# A minibinder against an Afipia SLOG family protein

The binder covers a patch of helices and arginine-bearing loops on its target, a SLOG family protein from Afipia, mainly with the face of a β-sheet.

Target sequence: MTTIIVCGGRWYGRVPLDCTPELRQAHAARAAKQAFFMRETLDHLRRDRGVRKVISGGAPGADTIAHQWAISKTIASVVMRAEWKKFGRAAEPIRNKRMLEEGKPDFVIAFFGGDGTADMIQQARFAGVEVIDYRERCP

Starting binder: DKIKLFIFIADNEDGNIEVDAIFEKDNNLVSVVVEAKNIEKALAKAKKEVKGYKKSSGGDKVELEHVDYSDLSEEDKKIVKKFVKKLKKIL

Co-folded model of the target and the binder:
Amino acid sequence: MTTIIVCGGRWYGRVPLDCTPELRQAHAARAAKQAFFMRETLDHLRRDRGVRKVISGGAPGADTIAHQWAISKTIASVVMRAEWKKFGRAAEPIRNKRMLEEGKPDFVIAFFGGDGTADMIQQARFAGVEVIDYRERCP
Amino acid sequence: DKIKLFIFIADNEDGNIEVDAIFEKDNNLVSVVVEAKNIEKALAKAKKEVKGYKKSSGGDKVELEHVDYSDLSEEDKKIVKKFVKKLKKIL
Repeated sequence: MTTIIVCGGRWYGRVPLDCTPELRQAHAARAAKQAFFMRETLDHLRRDRGVRKVISGGAPGADTIAHQWAISKTIASVVMRAEWKKFGRAAEPIRNKRMLEEGKPDFVIAFFGGDGTADMIQQARFAGVEVIDYRERCP
Repeated sequence: DKIKLFIFIADNEDGNIEVDAIFEKDNNLVSVVVEAKNIEKALAKAKKEVKGYKKSSGGDKVELEHVDYSDLSEEDKKIVKKFVKKLKKIL
């Protein structure tokens, strides 16, 4: 009966529409590898750790792929979106704190990402929540 | 073959509407994201991308599995509901 937070970059598993034709195939390959790695990792954790609930921030990329994975596997999925109008640039850190406090996850899983992912990891560790950090092991 | 389409629609930090169209075939995903300043423009871009994907998929059946728009205003939700009906007709 395991609840997890999944986080990662906004471009994780995505092919940007505005990329040049010369780069599109490389981005498609990267995106496919990233999505496959996340889904295989989550499938493994579902079997080995009994994952029953996924919490994500609702951002594009890693958050949305994790949300889609949960829907596709009939696993509970909670999306806690940043309130940009209310908090501006502070919306993401505030949302990350809310995910820990309200979501009460057993652990956080981080995929390749930038400053928002680093913030999620930092807050989780401060709260004493286990972090499985795949940022350097992801394709 | 059967391809499942998931559509996720939300505001982003820049105040734009983002539409993420995720095509699932077996354990593989293709994610196409579009954005625009308003919902109608964002949905028009998404429809174009879905049509393009369907053409390039070699005749695989594309079924709309999920549309998430819970974060949008009630006005925009009405627009999305109409879009969903139209999208189902072209799939």

All structures and binding effects here are computed, and however plausible, none has been measured. Each variant is made from, and compared with, the best design so far. Mutated residues are always the binder's.

## The sheet face and adjoining loops

The first variant is Phe8→Ala + Asp68→Thr. Phe8, on strand 1, rests against target Thr64, His67, Gln68 and Ile71, while Asp68, on strand 5, hydrogen-bonds to target His67 and forms a salt bridge with Arg81. The binder ends up with weaker predicted binding. Alanine only grazes Thr64, and threonine keeps the hydrogen bond but not the salt bridge. Either loss could matter.

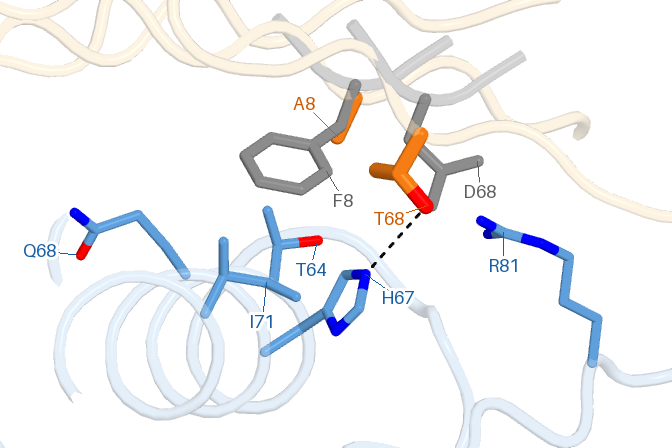
Phe8→Ala + Asp68→Thr near target Thr64, His67 and Arg81, with old side chains gray, new ones orange and target residues blue. These views use one predicted model apiece and draw its polar contacts as dashes; only those that persist from model to model count as bonds in the text.

Phe8→Gly + Leu29→Ile + Asp71→Glu alters Phe8 again, along with Leu29 on strand 3, which nestles against target Ala35, Arg39, Ile65 and Gln68, and loop residue Asp71, which touches target Arg81. Predicted affinity falls sharply. No reliable pose emerges; removing the ring is one plausible cause.

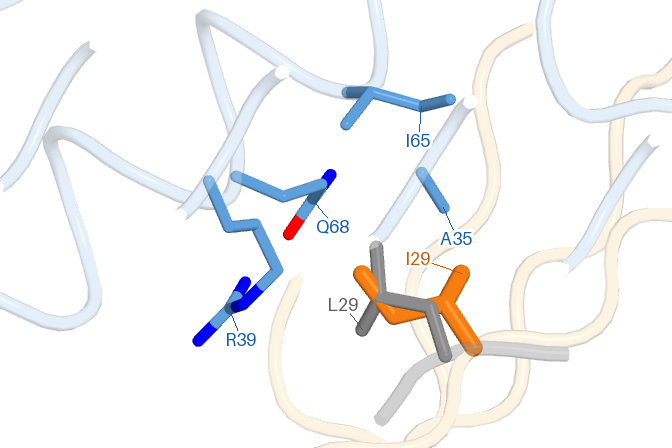
Leu29→Ile beside target Ala35, Arg39, Ile65 and Gln68.

Glu18→Val + Ile22→Glu + Leu29→Asn changes Leu29 and two strand 2 residues: Glu18 brushes target Arg10, Arg14 and Pro60, and Ile22 lies against target Gln68. This variant is predicted to bind far worse than the best design so far. Its placement is uncertain, perhaps because polar groups replace nonpolar packing.

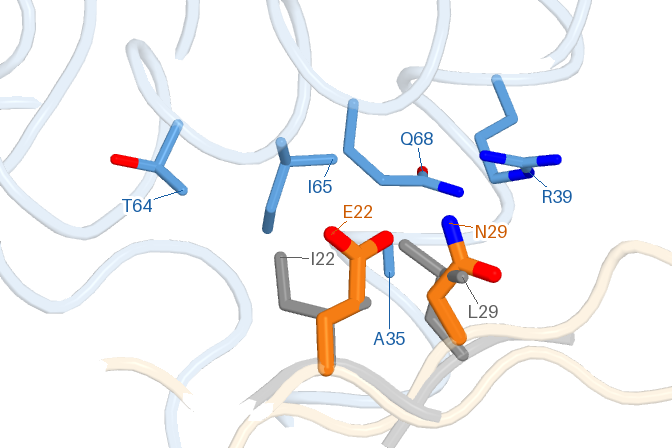
Leu29→Asn + Ile22→Glu, overlaid on the earlier pose, near target Arg39, Ile65 and Gln68.

Asp68→Val replaces the partner of target His67 and Arg81. Predicted binding suffers. Valine barely reaches target His67 and Ile71, and a new hydrogen bond from binder Ser70 to Arg81 apparently cannot make up for the missing carboxylate.

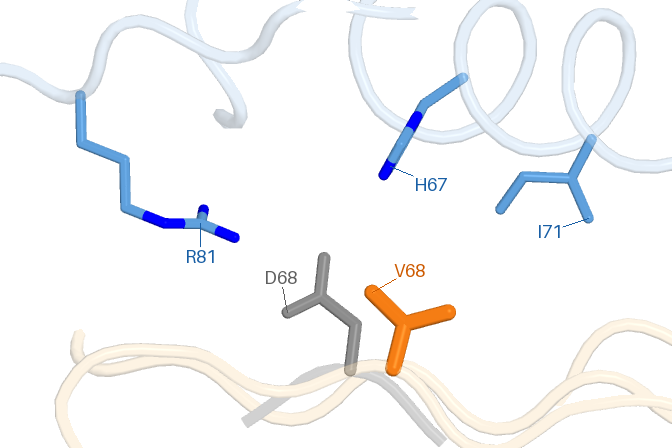
Asp68→Val beside target His67, Ile71 and Arg81.

In Phe6→Thr + Ser31→Ile, the original strand 1 ring covers target Gln68 and Ile71, and the strand 3 serine skims target Gly13, Arg14 and Val15. Together, the mutations appear to strongly disfavor binding in the model. Isoleucine reaches target Ile65, but threonine retains only Gln68, so reduced cover of the helix may contribute.

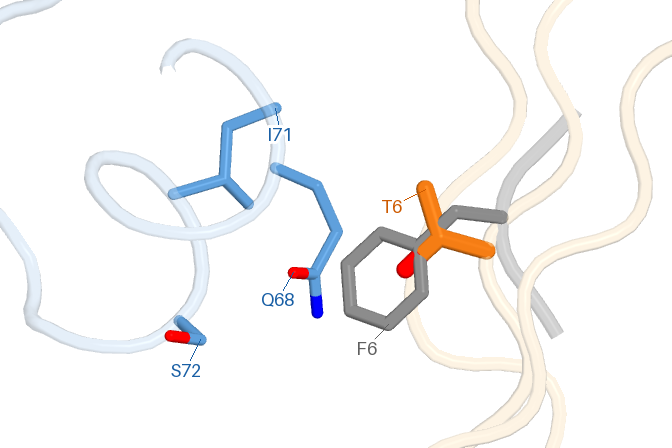
Phe6→Thr beside target Gln68, Ile71 and Ser72.

Glu18→Gln + Asp20→Asn + Leu29→Arg neutralizes Glu18 and its strand neighbor Asp20, which touches target Thr64, and places a charge at Leu29's site. The binder ends up with much weaker predicted binding. No pose is dependable, possibly because the added arginine faces target Arg39.

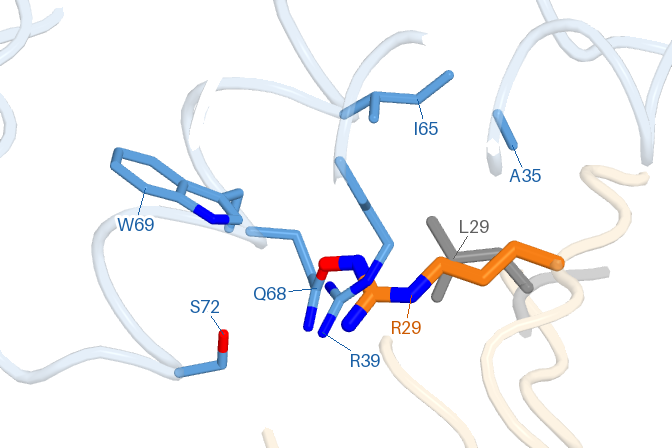
Leu29→Arg among target Ala35, Arg39, Ile65 and Gln68.

Phe8→Ala + Ala10→Glu + Leu29→Ala shortens both helix-packing residues and changes Ala10, a strand 1 residue just touching target Arg81. Computed affinity drops steeply. The model finds no convincing arrangement, consistent with too little nonpolar surface remaining.

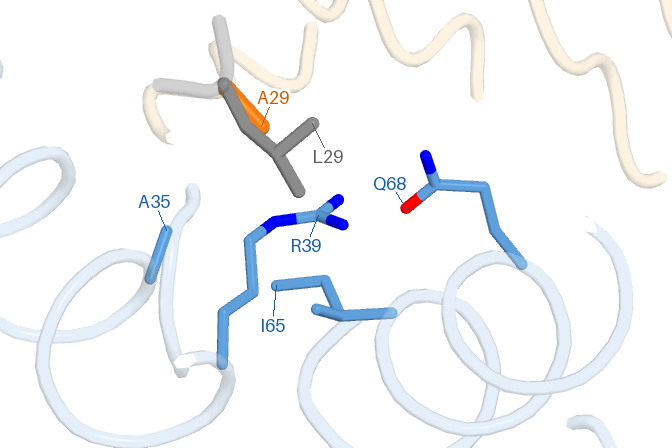
Leu29→Ala beside target Ala35, Arg39 and Ile65.

Glu13→Ile + Asn27→Arg + Leu29→Tyr changes Leu29 and two loop residues: Glu13 leans on target Trp84, and Asn27 hydrogen-bonds to target Arg39 and Glu40. The variant is a far poorer predicted binder than the best design so far. Isoleucine keeps Trp84 and arginine pairs with Glu40, but tyrosine loses Ala35 and Ile65, and binder Glu24 loses its salt bridge to Arg39. The bulkier residues may disrupt this corner.

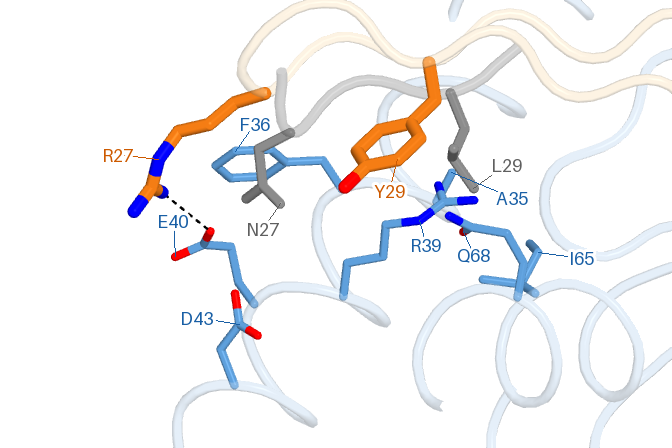
Leu29→Tyr + Asn27→Arg near target Ala35, Arg39, Glu40 and Ile65.

Ser31→Arg lengthens the residue skimming target Gly13, Arg14 and Val15. Predicted binding suffers badly. There is no trustworthy pose; a long cation probably fits poorly so near Arg14.

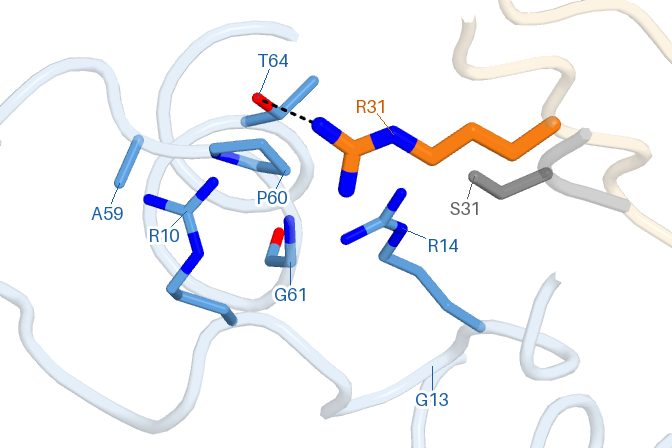
Ser31→Arg near target Arg10, Gly13 and Arg14.

Phe8→His swaps the ring lying across target Thr64, His67, Gln68 and Ile71. Taken on its own, it appears to strongly disfavor binding in the model. The complex is poorly defined, suggesting that this site needs nonpolar character more than it needs a ring.

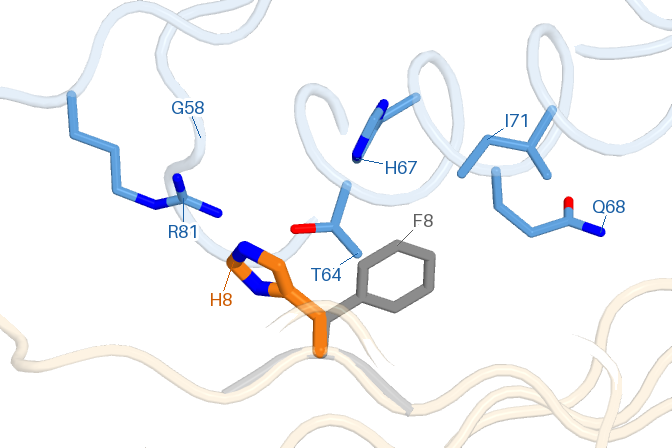
Phe8→His, overlaid on the earlier pose, near target Thr64, His67, Gln68 and Ile71.

## The Trp84 contact and the polar rim

Glu13→His changes the loop residue leaning on target Trp84. The binder ends up with stronger predicted binding, and this becomes the best design so far. Histidine still rests on Trp84, and binder Asp20 gains a salt bridge to target Arg14. Imidazole may suit the indole ring better than a carboxylate does.

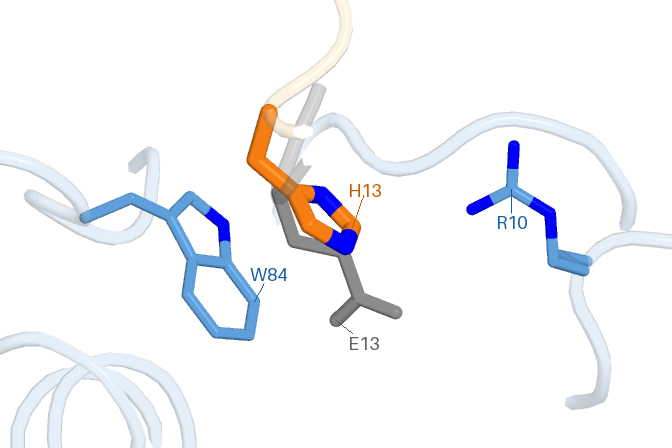
Glu13→His beside target Trp84 and Arg10.

Glu24→Ile removes a strand 2 carboxylate that pairs with target Arg39 and hydrogen-bonds to Gln68 and Ser72. Predicted affinity plunges. No credible pose remains, probably because isoleucine can supply none of those polar bonds.

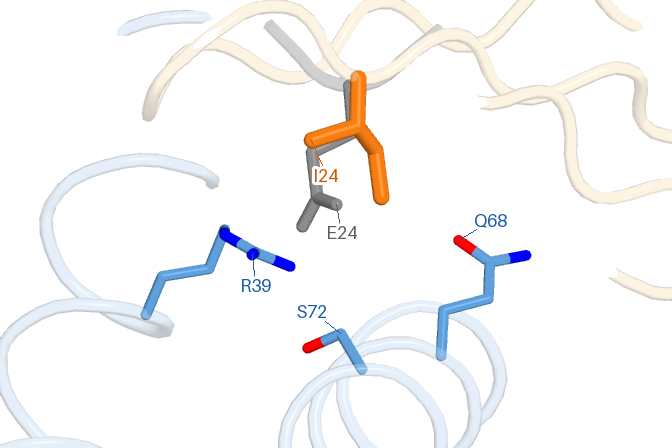
Glu24→Ile beside target Arg39, Gln68 and Ser72.

Next is Glu18→Arg + Val34→Ile + Glu35→Phe. Glu18 now forms salt bridges with target Arg10 and Arg14; on strand 3, Val34 grazes target Leu17 and Glu35 lies against it. This variant is expected to bind far worse than the best design so far. It cannot be placed reliably, and charge reversal beside the arginines is a likely contributor.

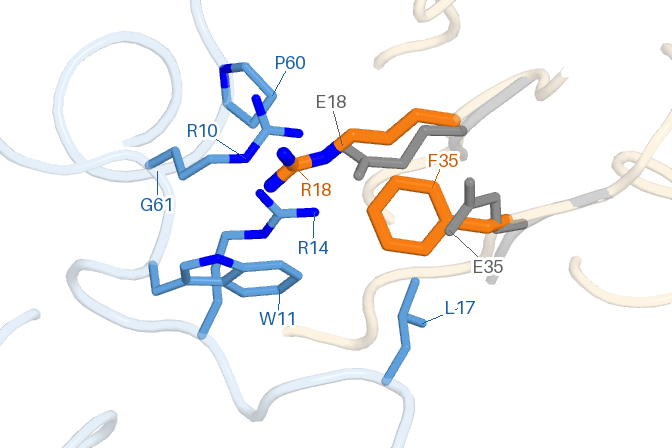
Glu18→Arg + Glu35→Phe, overlaid on the earlier pose, near target Arg10, Arg14 and Leu17.

Ser31→Gln + His66→Asp changes the serine brushing target Gly13 and Arg14 and a strand 5 histidine resting on target Ile71. Predicted binding suffers severely. Glutamine settles against Arg14, but aspartate scarcely reaches Ile71, and binder Phe8 also loses that contact. Uncovering this nonpolar side chain may be the cost.

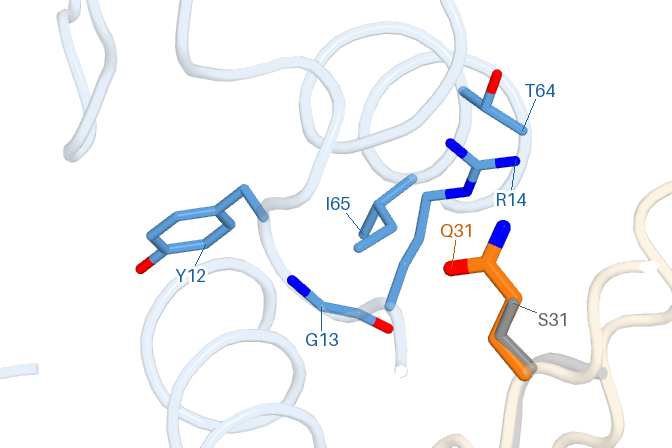
Ser31→Gln near target Gly13, Arg14 and Thr64.

Asp11→Glu + Glu18→Asp + His66→Asp alters Asp11 on strand 1, which has no steady contact, plus the residues meeting target Arg10, Arg14 and Ile71. In combination, these appear to strongly disfavor binding in the model. No clear pose results; the shorter aspartates may fall short of their partners.

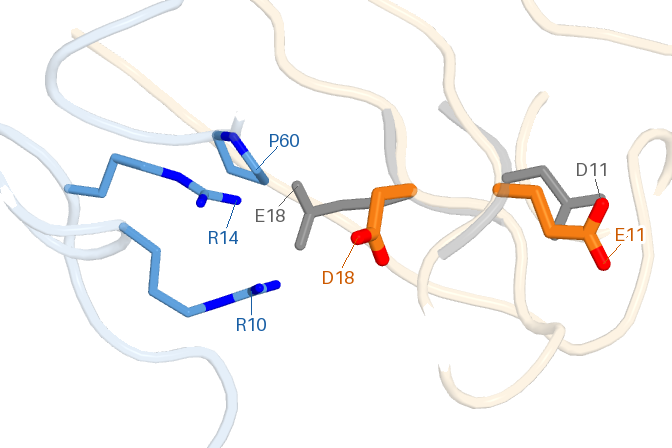
Glu18→Asp + Asp11→Glu, overlaid on the earlier pose, near target Arg10, Arg14 and Pro60.

## Around the target's glycine-rich loop

Phe8→Met + His13→Arg + Asp20→Val replaces the ring on the target helix, the histidine on target Trp84 and the aspartate paired with target Arg14. Predicted binding ends up stronger, and all three are carried forward. The pose shifts: methionine meets target Thr64, His67 and Val79, valine covers Pro60 and Thr64, and binder Ile22 gains Thr64 and Ile65. Arginine keeps Trp84, though it sits near the like-charged target Arg10. Broader nonpolar packing may outweigh the lost salt bridges to Arg14, but no single mutation can be credited.

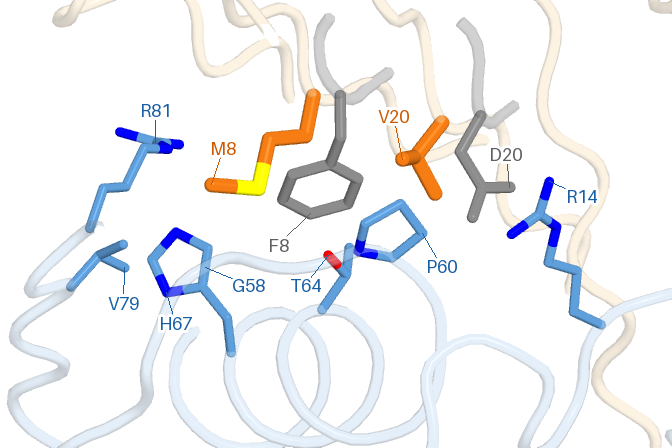
Phe8→Met + Asp20→Val near target Pro60, Thr64, His67 and Val79.

Ser31→Gln + Ser70→Glu changes Ser31, whose backbone now hydrogen-bonds to that of target Gly13 and Val15, and loop residue Ser70, which has no steady contact. Predicted affinity rises, and both mutations are kept. Glutamine retains the Val15 bond, lies against target Arg14 and hydrogen-bonds to the backbone of target Gly61. Glu70 has no steady partner, while binder Asp68 regains its salt bridge to target Arg81. The glutamine contacts are a plausible explanation, though untested alone, and the result casts suspicion on His66→Asp in the earlier pairing.

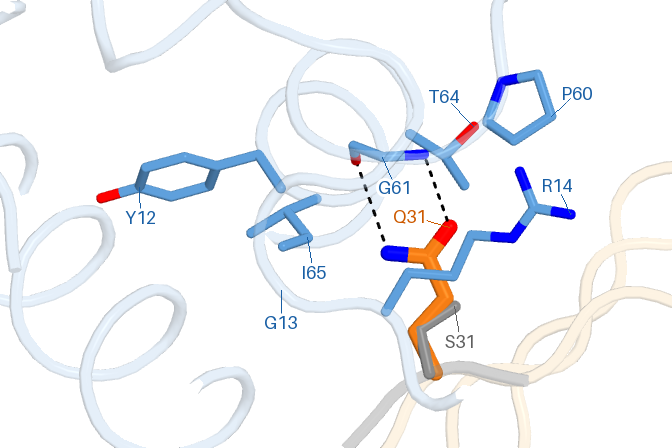
Ser31→Gln beside target Arg14, Pro60 and Gly61.

## The whole interface

The best design overall carries Phe8→Met + Glu13→Arg + Asp20→Val + Ser31→Gln + Ser70→Glu. It is predicted to bind far better than the starting binder, with a confidently modelled interface.

Final binder: DKIKLFIMIADNRDGNIEVVAIFEKDNNLVQVVVEAKNIEKALAKAKKEVKGYKKSSGGDKVELEHVDYEDLSEEDKKIVKKFVKKLKKIL

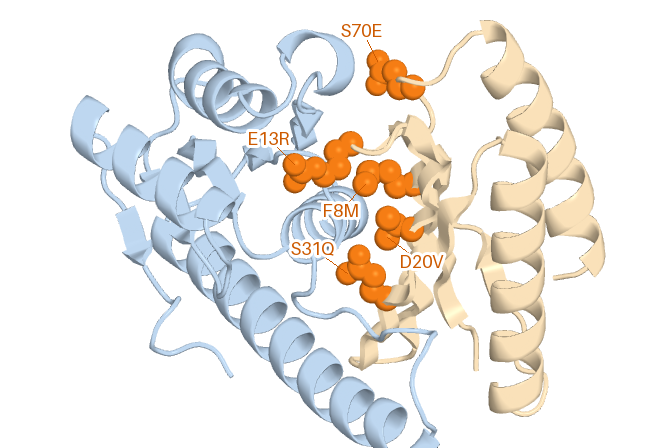
The final complex, with the target pale blue, the binder pale orange and side chains that differ from the start as orange spheres.

The predictions favor a nonpolar center over the target surface from Pro60 to Ile71, supplied by binder Phe6, Met8, Val20, Ile22 and Leu29, with His66 covering target Ile71. Position 8 appears to need a sizable nonpolar side chain. Every variant replacing Leu29 fares much worse, although each also carries other mutations.

At the rim, the predictions favor binder acids facing target arginines: Glu24 with Arg39, Asp68 with Arg81 and, less directly tested, Glu18 with Arg10. Histidine or, in combination, arginine at binder position 13 suits target Trp84, and neutral glutamine at 31 can reach the target backbone. They argue against small or polar residues at 8, arginine at 31, nonpolar replacements at 24 or 68, and probably aspartate at 66.